Q: The target is an acylphosphatase from Hyphomicrobiales, possibly one domain of it, with this sequence: MTQNGNKQTELFRFSGDVNKPDFLHWICHRANRLGLNGWVREDVSAKSIEVLASGPEELLDAMELGCSLGPITVWVEDVERYPHKSDSPVPNGFNILNPVD

The starting binder is a nanobody: QVKLEESGGGLVQAGGSLRLSCAASGRSFSDYHMGWFRQTPGKERELVAAIHRGSSVTHYADSVKGRFTISRDNAKSTVYLQMNSLKPEDTAVYYCAAFKVLSNVDYWGPGTQVTVSS

Folding the sequences together gives this model.
Amino acid sequence: MTQNGNKQTELFRFSGDVNKPDFLHWICHRANRLGLNGWVREDVSAKSIEVLASGPEELLDAMELGCSLGPITVWVEDVERYPHKSDSPVPNGFNILNPVD
Amino acid sequence: QVKLEESGGGLVQAGGSLRLSCAASGRSFSDYHMGWFRQTPGKERELVAAIHRGSSVTHYADSVKGRFTISRDNAKSTVYLQMNSLKPEDTAVYYCAAFKVLSNVDYWGPGTQVTVSS
Repeated sequence: MTQNGNKQTELFRFSGDVNKPDFLHWICHRANRLGLNGWVREDVSAKSIEVLASGPEELLDAMELGCSLGPITVWVEDVERYPHKSDSPVPNGFNILNPVD
Repeated sequence: QVKLEESGGGLVQAGGSLRLSCAASGRSFSDYHMGWFRQTPGKERELVAAIHRGSSVTHYADSVKGRFTISRDNAKSTVYLQMNSLKPEDTAVYYCAAFKVLSNVDYWGPGTQVTVSS
């Protein structure tokens, strides 16, 4: 059972030539191993990958670093990370969502 | 723009230690993850260690875990690699890198040779 006194929810966006299935699956696997809740999805019109992740800040930093080290088959031009506030609860677990346009 | 320069390489006997330094000049050092890569002739450059841009979160290649330690001092714009229990297999040119994502390293240093003799 995880203690969540300092739980944060943050949104990451990876832009560039990143819309590859192996990158999405790699991100999902990493987030699950870290125990983060949230999701990853392709944003087709923005040519980007969007990640919502919730957990302790140290694990979000580890997620950022891990995704920055990801598979060599993608070309990332930019990484954004910012706080996310939402009325909707973050899902338990970490899953790949359908693409958005 | 960031300019990177490695130092501390050299010849060392197996079981020995070296400490590599990478001095950064230019703005925005703290916006980048930092990493050490190494390359032997005929092989691709491989990641050895990486450290998060704003924290002590690190990552290590399996071949160096427990022997190498990466650290950074953002006030001095410097990243370090402490290499202990060196093996002949660690012989390589070591490169400092600044990146936001690994697939698109933003800046490389010119490299420093590390040679580990039996």

Where do they meet?

A: The structures and binding outcomes here are all computed rather than measured. The site spans a helical stretch of the target (E58, D61, A62, E64, L65, S68, L69) and strand residues W75 to V79 and R81, mixing acidic and hydrophobic side chains. The nanobody, numbered sequentially along its chain, covers the helix with CDR1, CDR2 and framework L47, while CDR3 reaches from helix to strand.

Q: The first candidate has L102W, in CDR3. How does it compare with the start?

A: Predicted affinity decreases. Leucine packs against target L69 and shares a backbone hydrogen bond with S68. Tryptophan keeps both and adds a hydrogen bond to the L69 backbone, so the contacts do not explain the drop, though bulk may be a cost. The start remains the running best.

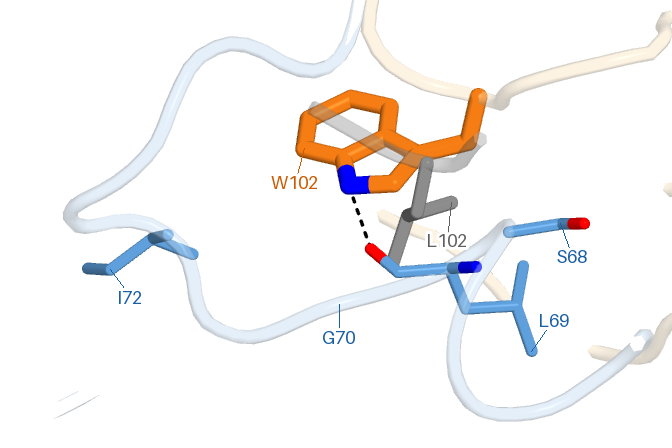
L102W beside target S68, L69, G70 and I72, with the old side chain gray, the new one orange and target residues blue. Dashes in these pictures mark polar contacts in a single prediction; the text counts only contacts that most of the models share.

Q: What about K100R and V101A together, both in CDR3?

A: Predicted affinity increases, and this candidate becomes the running best. Arginine keeps lysine's backbone hydrogen bond to target S68, adding a salt bridge with D78 and a hydrogen bond to the V79 backbone. Alanine still rests on V76 but loses valine's contact with V79. Arginine's broad, charged tip plausibly suits this acidic strand, but neither edit can be credited alone.

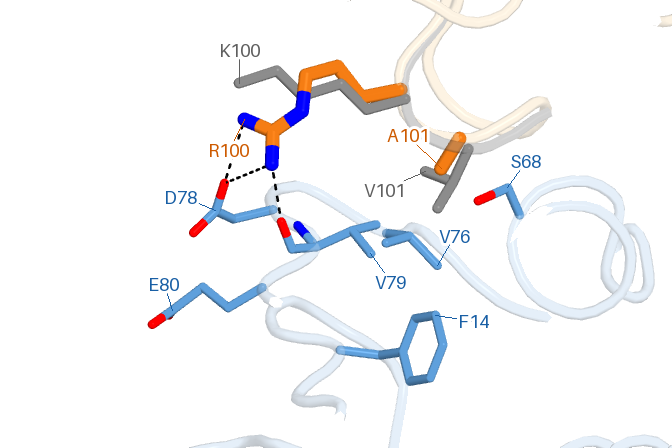
K100R and V101A near target S68, V76, D78 and V79.

Q: How does A50W, in CDR2, fare?

A: Predicted affinity is far lower, and the edit is dropped. Alanine only grazes target L65 and L69, and with tryptophan no reliable pose emerges. The space beside the helix is probably too tight for a larger side chain.

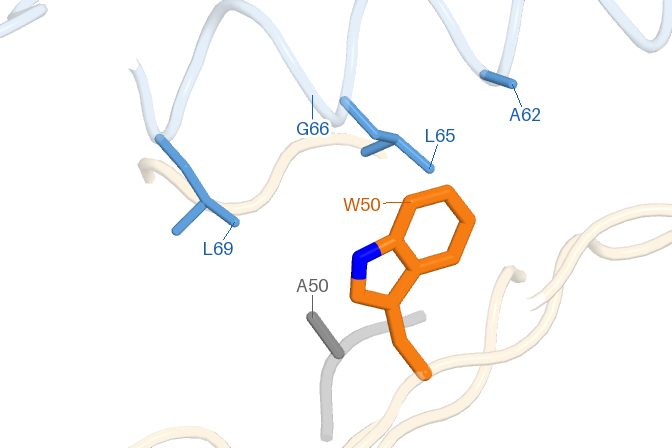
A50W facing target A62, L65, G66 and L69.

Q: And H33Y in CDR1 with H52D in CDR2?

A: The pair sharply decreases predicted affinity and is not kept. Binder H33 packs against target E64 and L65 and hydrogen-bonds to S68, while H52 contacts D61 and hydrogen-bonds to E64. The candidate cannot be placed confidently. Aspartate may be repelled by those two acids, or tyrosine may crowd the helix.

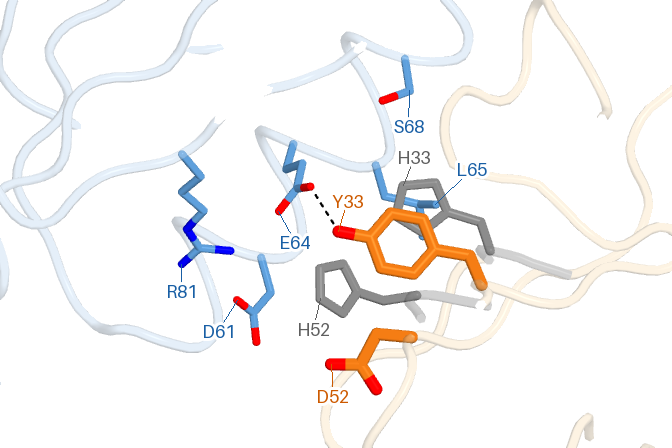
H33Y and H52D near target D61, E64, L65 and S68.

Q: What happens with H59F in CDR2 and S103N in CDR3?

A: Predicted affinity is about the same, so the running best stands. Phenylalanine lies against target L69, as histidine does. Serine packs on W75 and hydrogen-bonds to the V76 backbone; asparagine bonds instead to the backbones of P71 and V74, and binder N104 takes over at V76. This looks like an even exchange, although the edits could mask each other.

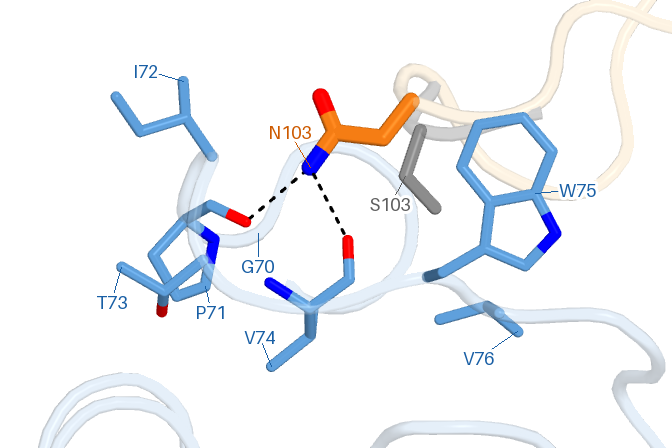
S103N alongside target P71, V74, W75 and V76.

Q: What does R100E do?

A: It lowers predicted affinity and is set aside. The backbone bond to target S68 survives, but the D78 salt bridge and the V79 hydrogen bond go. Glutamate puts a negative charge close to D78, which probably adds repulsion.

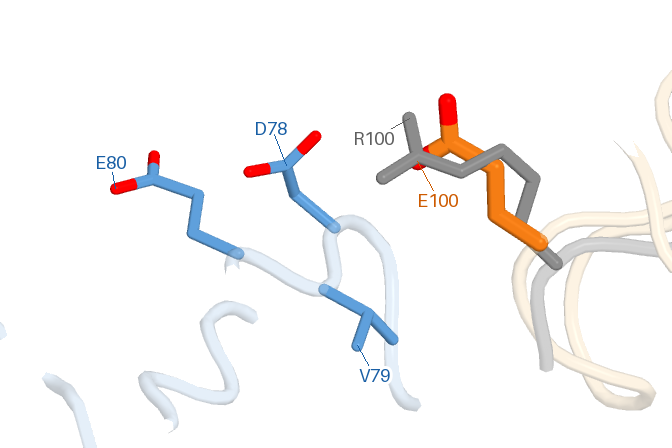
R100E near target D78, V79 and E80.

Q: And R53G, in CDR2?

A: Predicted affinity decreases steeply, so arginine stays. It forms a salt bridge with target E64, despite lying near the positive R81. Glycine leaves no side chain there, and the complex has no trustworthy pose. Arginine may be anchoring this loop to the helix.

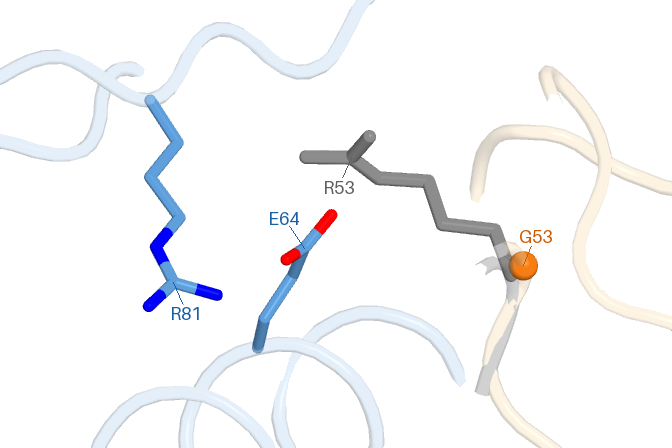
R53G near target E64 and R81, with the variant laid onto the earlier design's pose.

Q: How about R100T?

A: Predicted affinity is lower, and the running best is unchanged. Short, neutral threonine keeps the backbone bond to target S68 but reaches neither D78 nor V79. Binder A101 gains contact with E77, while N104 leaves W75. Since threonine brings no repelling charge, arginine itself seems to contribute something.

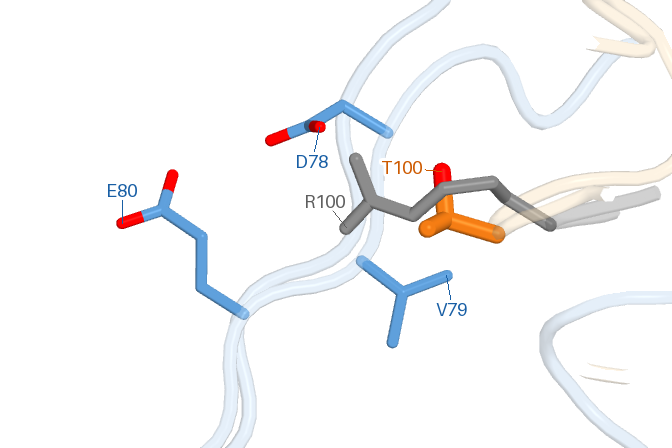
R100T near target D78, V79 and E80.

Q: What comes of R53Q?

A: A large decrease in predicted affinity, so it is not carried forward. Glutamine is polar but shorter and uncharged, and only brushes target E64 where arginine makes a salt bridge. Polarity alone appears insufficient.

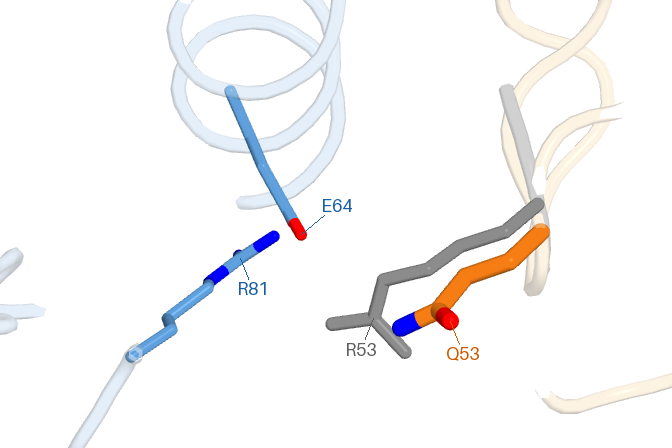
R53Q beside target E64 and R81.

Q: And V57A in CDR2 with A101G in CDR3?

A: Predicted affinity is much lower, and both edits are discarded. Alanine at 57 still meets target D61 and A62, but glycine at 101 all but loses the packing on V76. Binder S56 gains a hydrogen bond to D61, and S103 shifts its bond from the V76 backbone to V74. Reduced hydrophobic surface or a looser CDR3 could be responsible, and the edits cannot be separated.

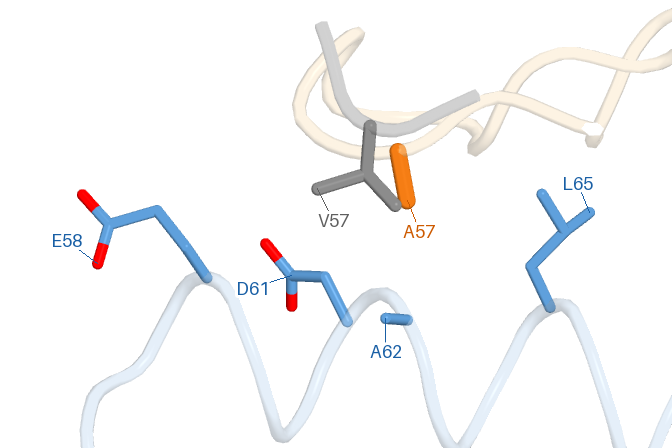
V57A near target E58, D61, A62 and L65.

Q: What about A50V with R100Y?

A: Predicted affinity decreases greatly, leaving the running best in place. With no dependable pose, the new contacts are unknown. Valine adds bulk where alanine skims target L65 and L69, and tyrosine cannot reproduce arginine's salt bridge with D78. Either or both could matter.

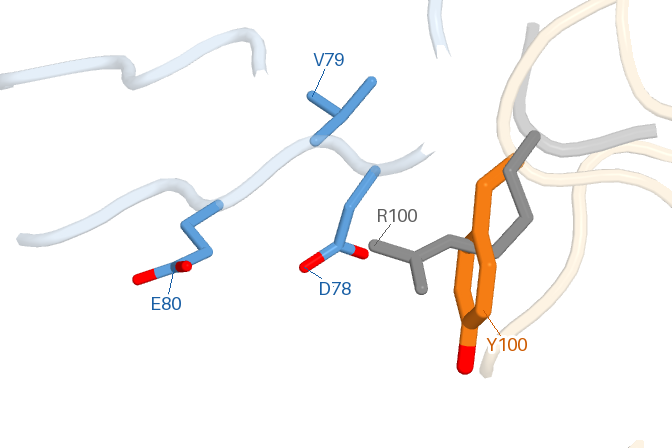
R100Y near target D78, V79 and E80.

Q: How does S103G fare?

A: Predicted affinity is higher, making this the running best, with K100R and V101A retained. Serine's packing on target W75 and its bond to V76 give way to hydrogen bonds from glycine's backbone to W75 and to the V76 backbone. Binder A101 now also packs against E77 and D78, and A50 against L69, while N104 leaves W75. Glycine's small size and backbone freedom probably let CDR3 settle against the strand. In this model R100 no longer forms its salt bridge with D78.

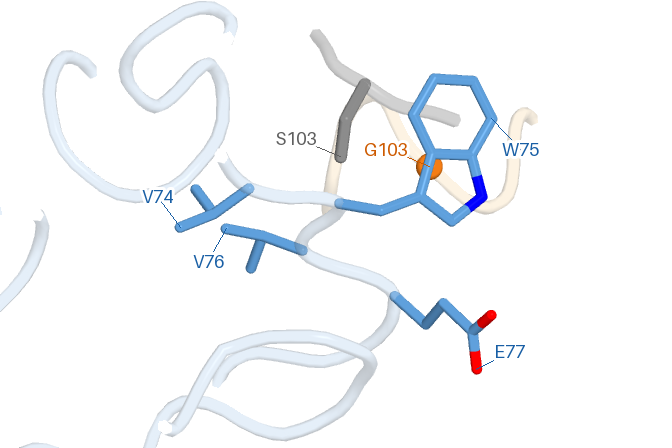
S103G alongside target V74, W75, V76 and E77.

Q: And L102F?

A: Predicted affinity decreases, so leucine is kept. Phenylalanine preserves the backbone bond with target S68 and the packing on L69, and also reaches W75. As with tryptophan, an extra contact brings no benefit, which suggests that aromatic rings fit awkwardly here.

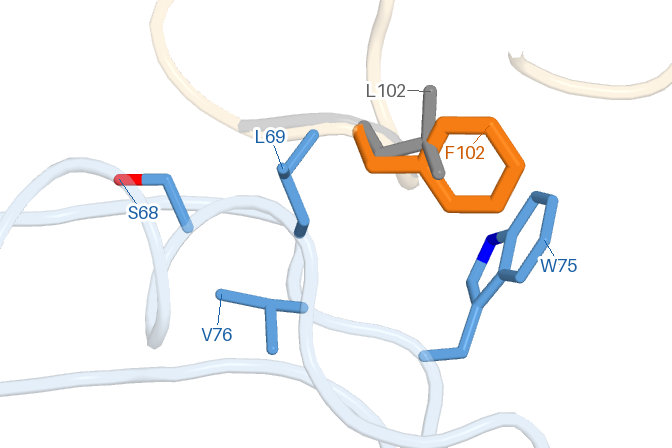
L102F among target S68, L69, W75 and V76.

Q: What does S55G, in CDR2, do?

A: Predicted affinity is essentially unchanged, and the edit is not adopted. Serine rests against target D61, whereas glycine makes no lasting contact. Binder S56 picks up a hydrogen bond to D61, which may compensate.

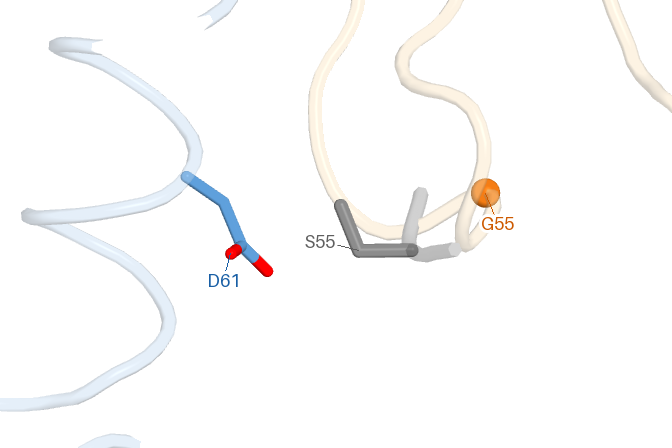
S55G beside target D61.

Q: How about R53S?

A: Predicted affinity is lower, and arginine remains. Serine has no stable contact with the target, so the E64 salt bridge disappears. Binder H33 also loses its hydrogen bond to S68, and H52 its packing on E64 and L65. Arginine may help hold its neighbors against the helix.

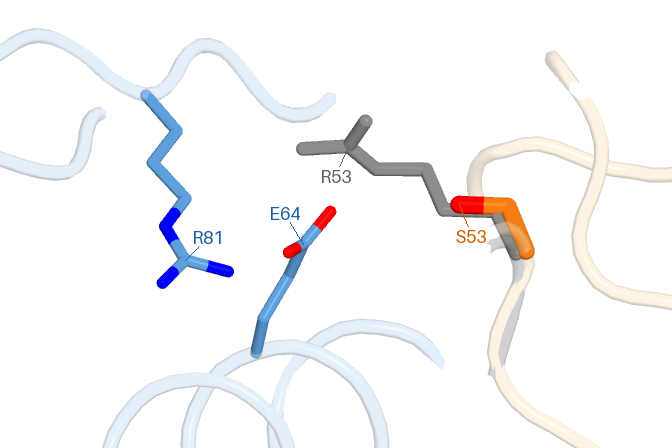
R53S near target E64 and R81.

Q: And R53K?

A: Predicted affinity is far lower, so this edit is dropped. Lysine still forms a salt bridge with target E64, and the contacts leave the size of the loss unexplained. Positive charge is apparently not enough. Arginine's reach and flat guanidinium group, which can donate several hydrogen bonds, may be what every replacement lacks.

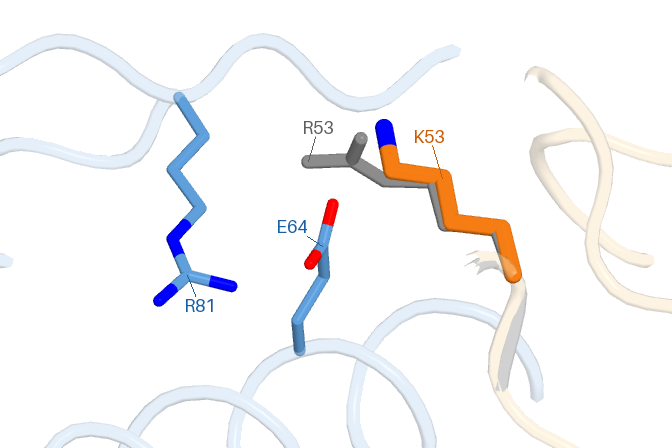
R53K beside target E64 and R81.

Q: What happens with R100K and L102G together?

A: Predicted affinity holds about level, and the running best stays. Arginine hydrogen-bonds to target S68 and V79, which lysine hardly contacts. Glycine keeps the backbone bond with S68 but gives up leucine's packing on L69. Elsewhere, binder A50 moves from L69 to L65, H59 gains L65, and N104 bonds to the E77 backbone, while H33 loses its bond to S68 and H52 its packing on E64. The gains may offset the losses, and neither edit is shown to be neutral alone.

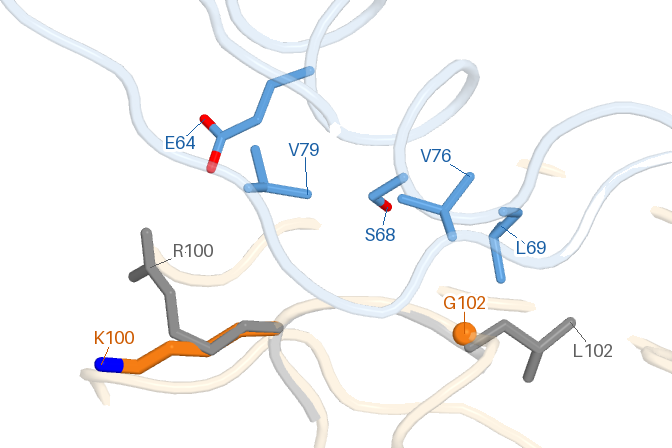
R100K and L102G near target S68, L69, V76 and V79.

Q: Which design is best overall?

A: The one carrying K100R, V101A and S103G. Its predicted affinity is much higher than the start's, and its interface is modelled with confidence. Its sequence is: QVKLEESGGGLVQAGGSLRLSCAASGRSFSDYHMGWFRQTPGKERELVAAIHRGSSVTHYADSVKGRFTISRDNAKSTVYLQMNSLKPEDTAVYYCAAFRALGNVDYWGPGTQVTVSS

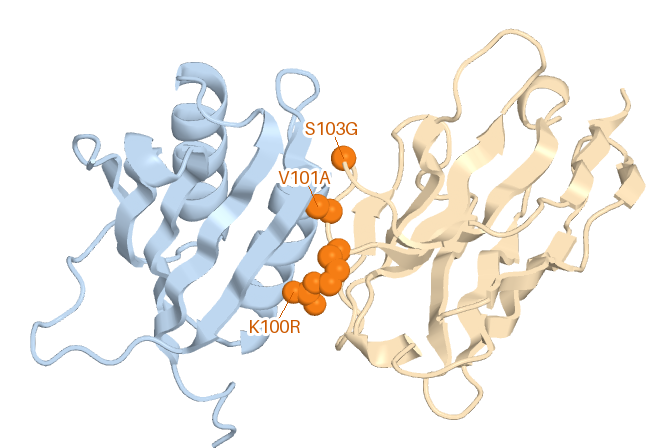
The whole final complex, with the target pale blue, the binder pale orange and side chains that differ from the start as orange spheres.

Q: What does this target want from a binder?

A: On the helix, the predictions favor arginine at binder position 53, paired with target E64; glycine, glutamine, serine and even lysine all lower predicted affinity. They favor keeping H33 and H52 against E64 and L65, although those were only edited together, and a small alanine at 50. Binder V57 covers target D61 and A62, while L47, H59, F99 and L102 surround L69. Position 55 appears tolerant.

Along the strand, they favor a positive side chain at 100 near target D78, with arginine best supported, followed by compact residues: alanine at 101 and glycine at 103, whose backbone bonds to W75 and V76. Position 102 supplies a backbone bond to S68, and leucine suits it better than an aromatic ring.

The predictions argue against tryptophan at 50, aromatics at 102, an acidic or short neutral residue at 100, and trimming 57 and 101 together. Close backbone fit appears to matter more here than added side-chain bulk.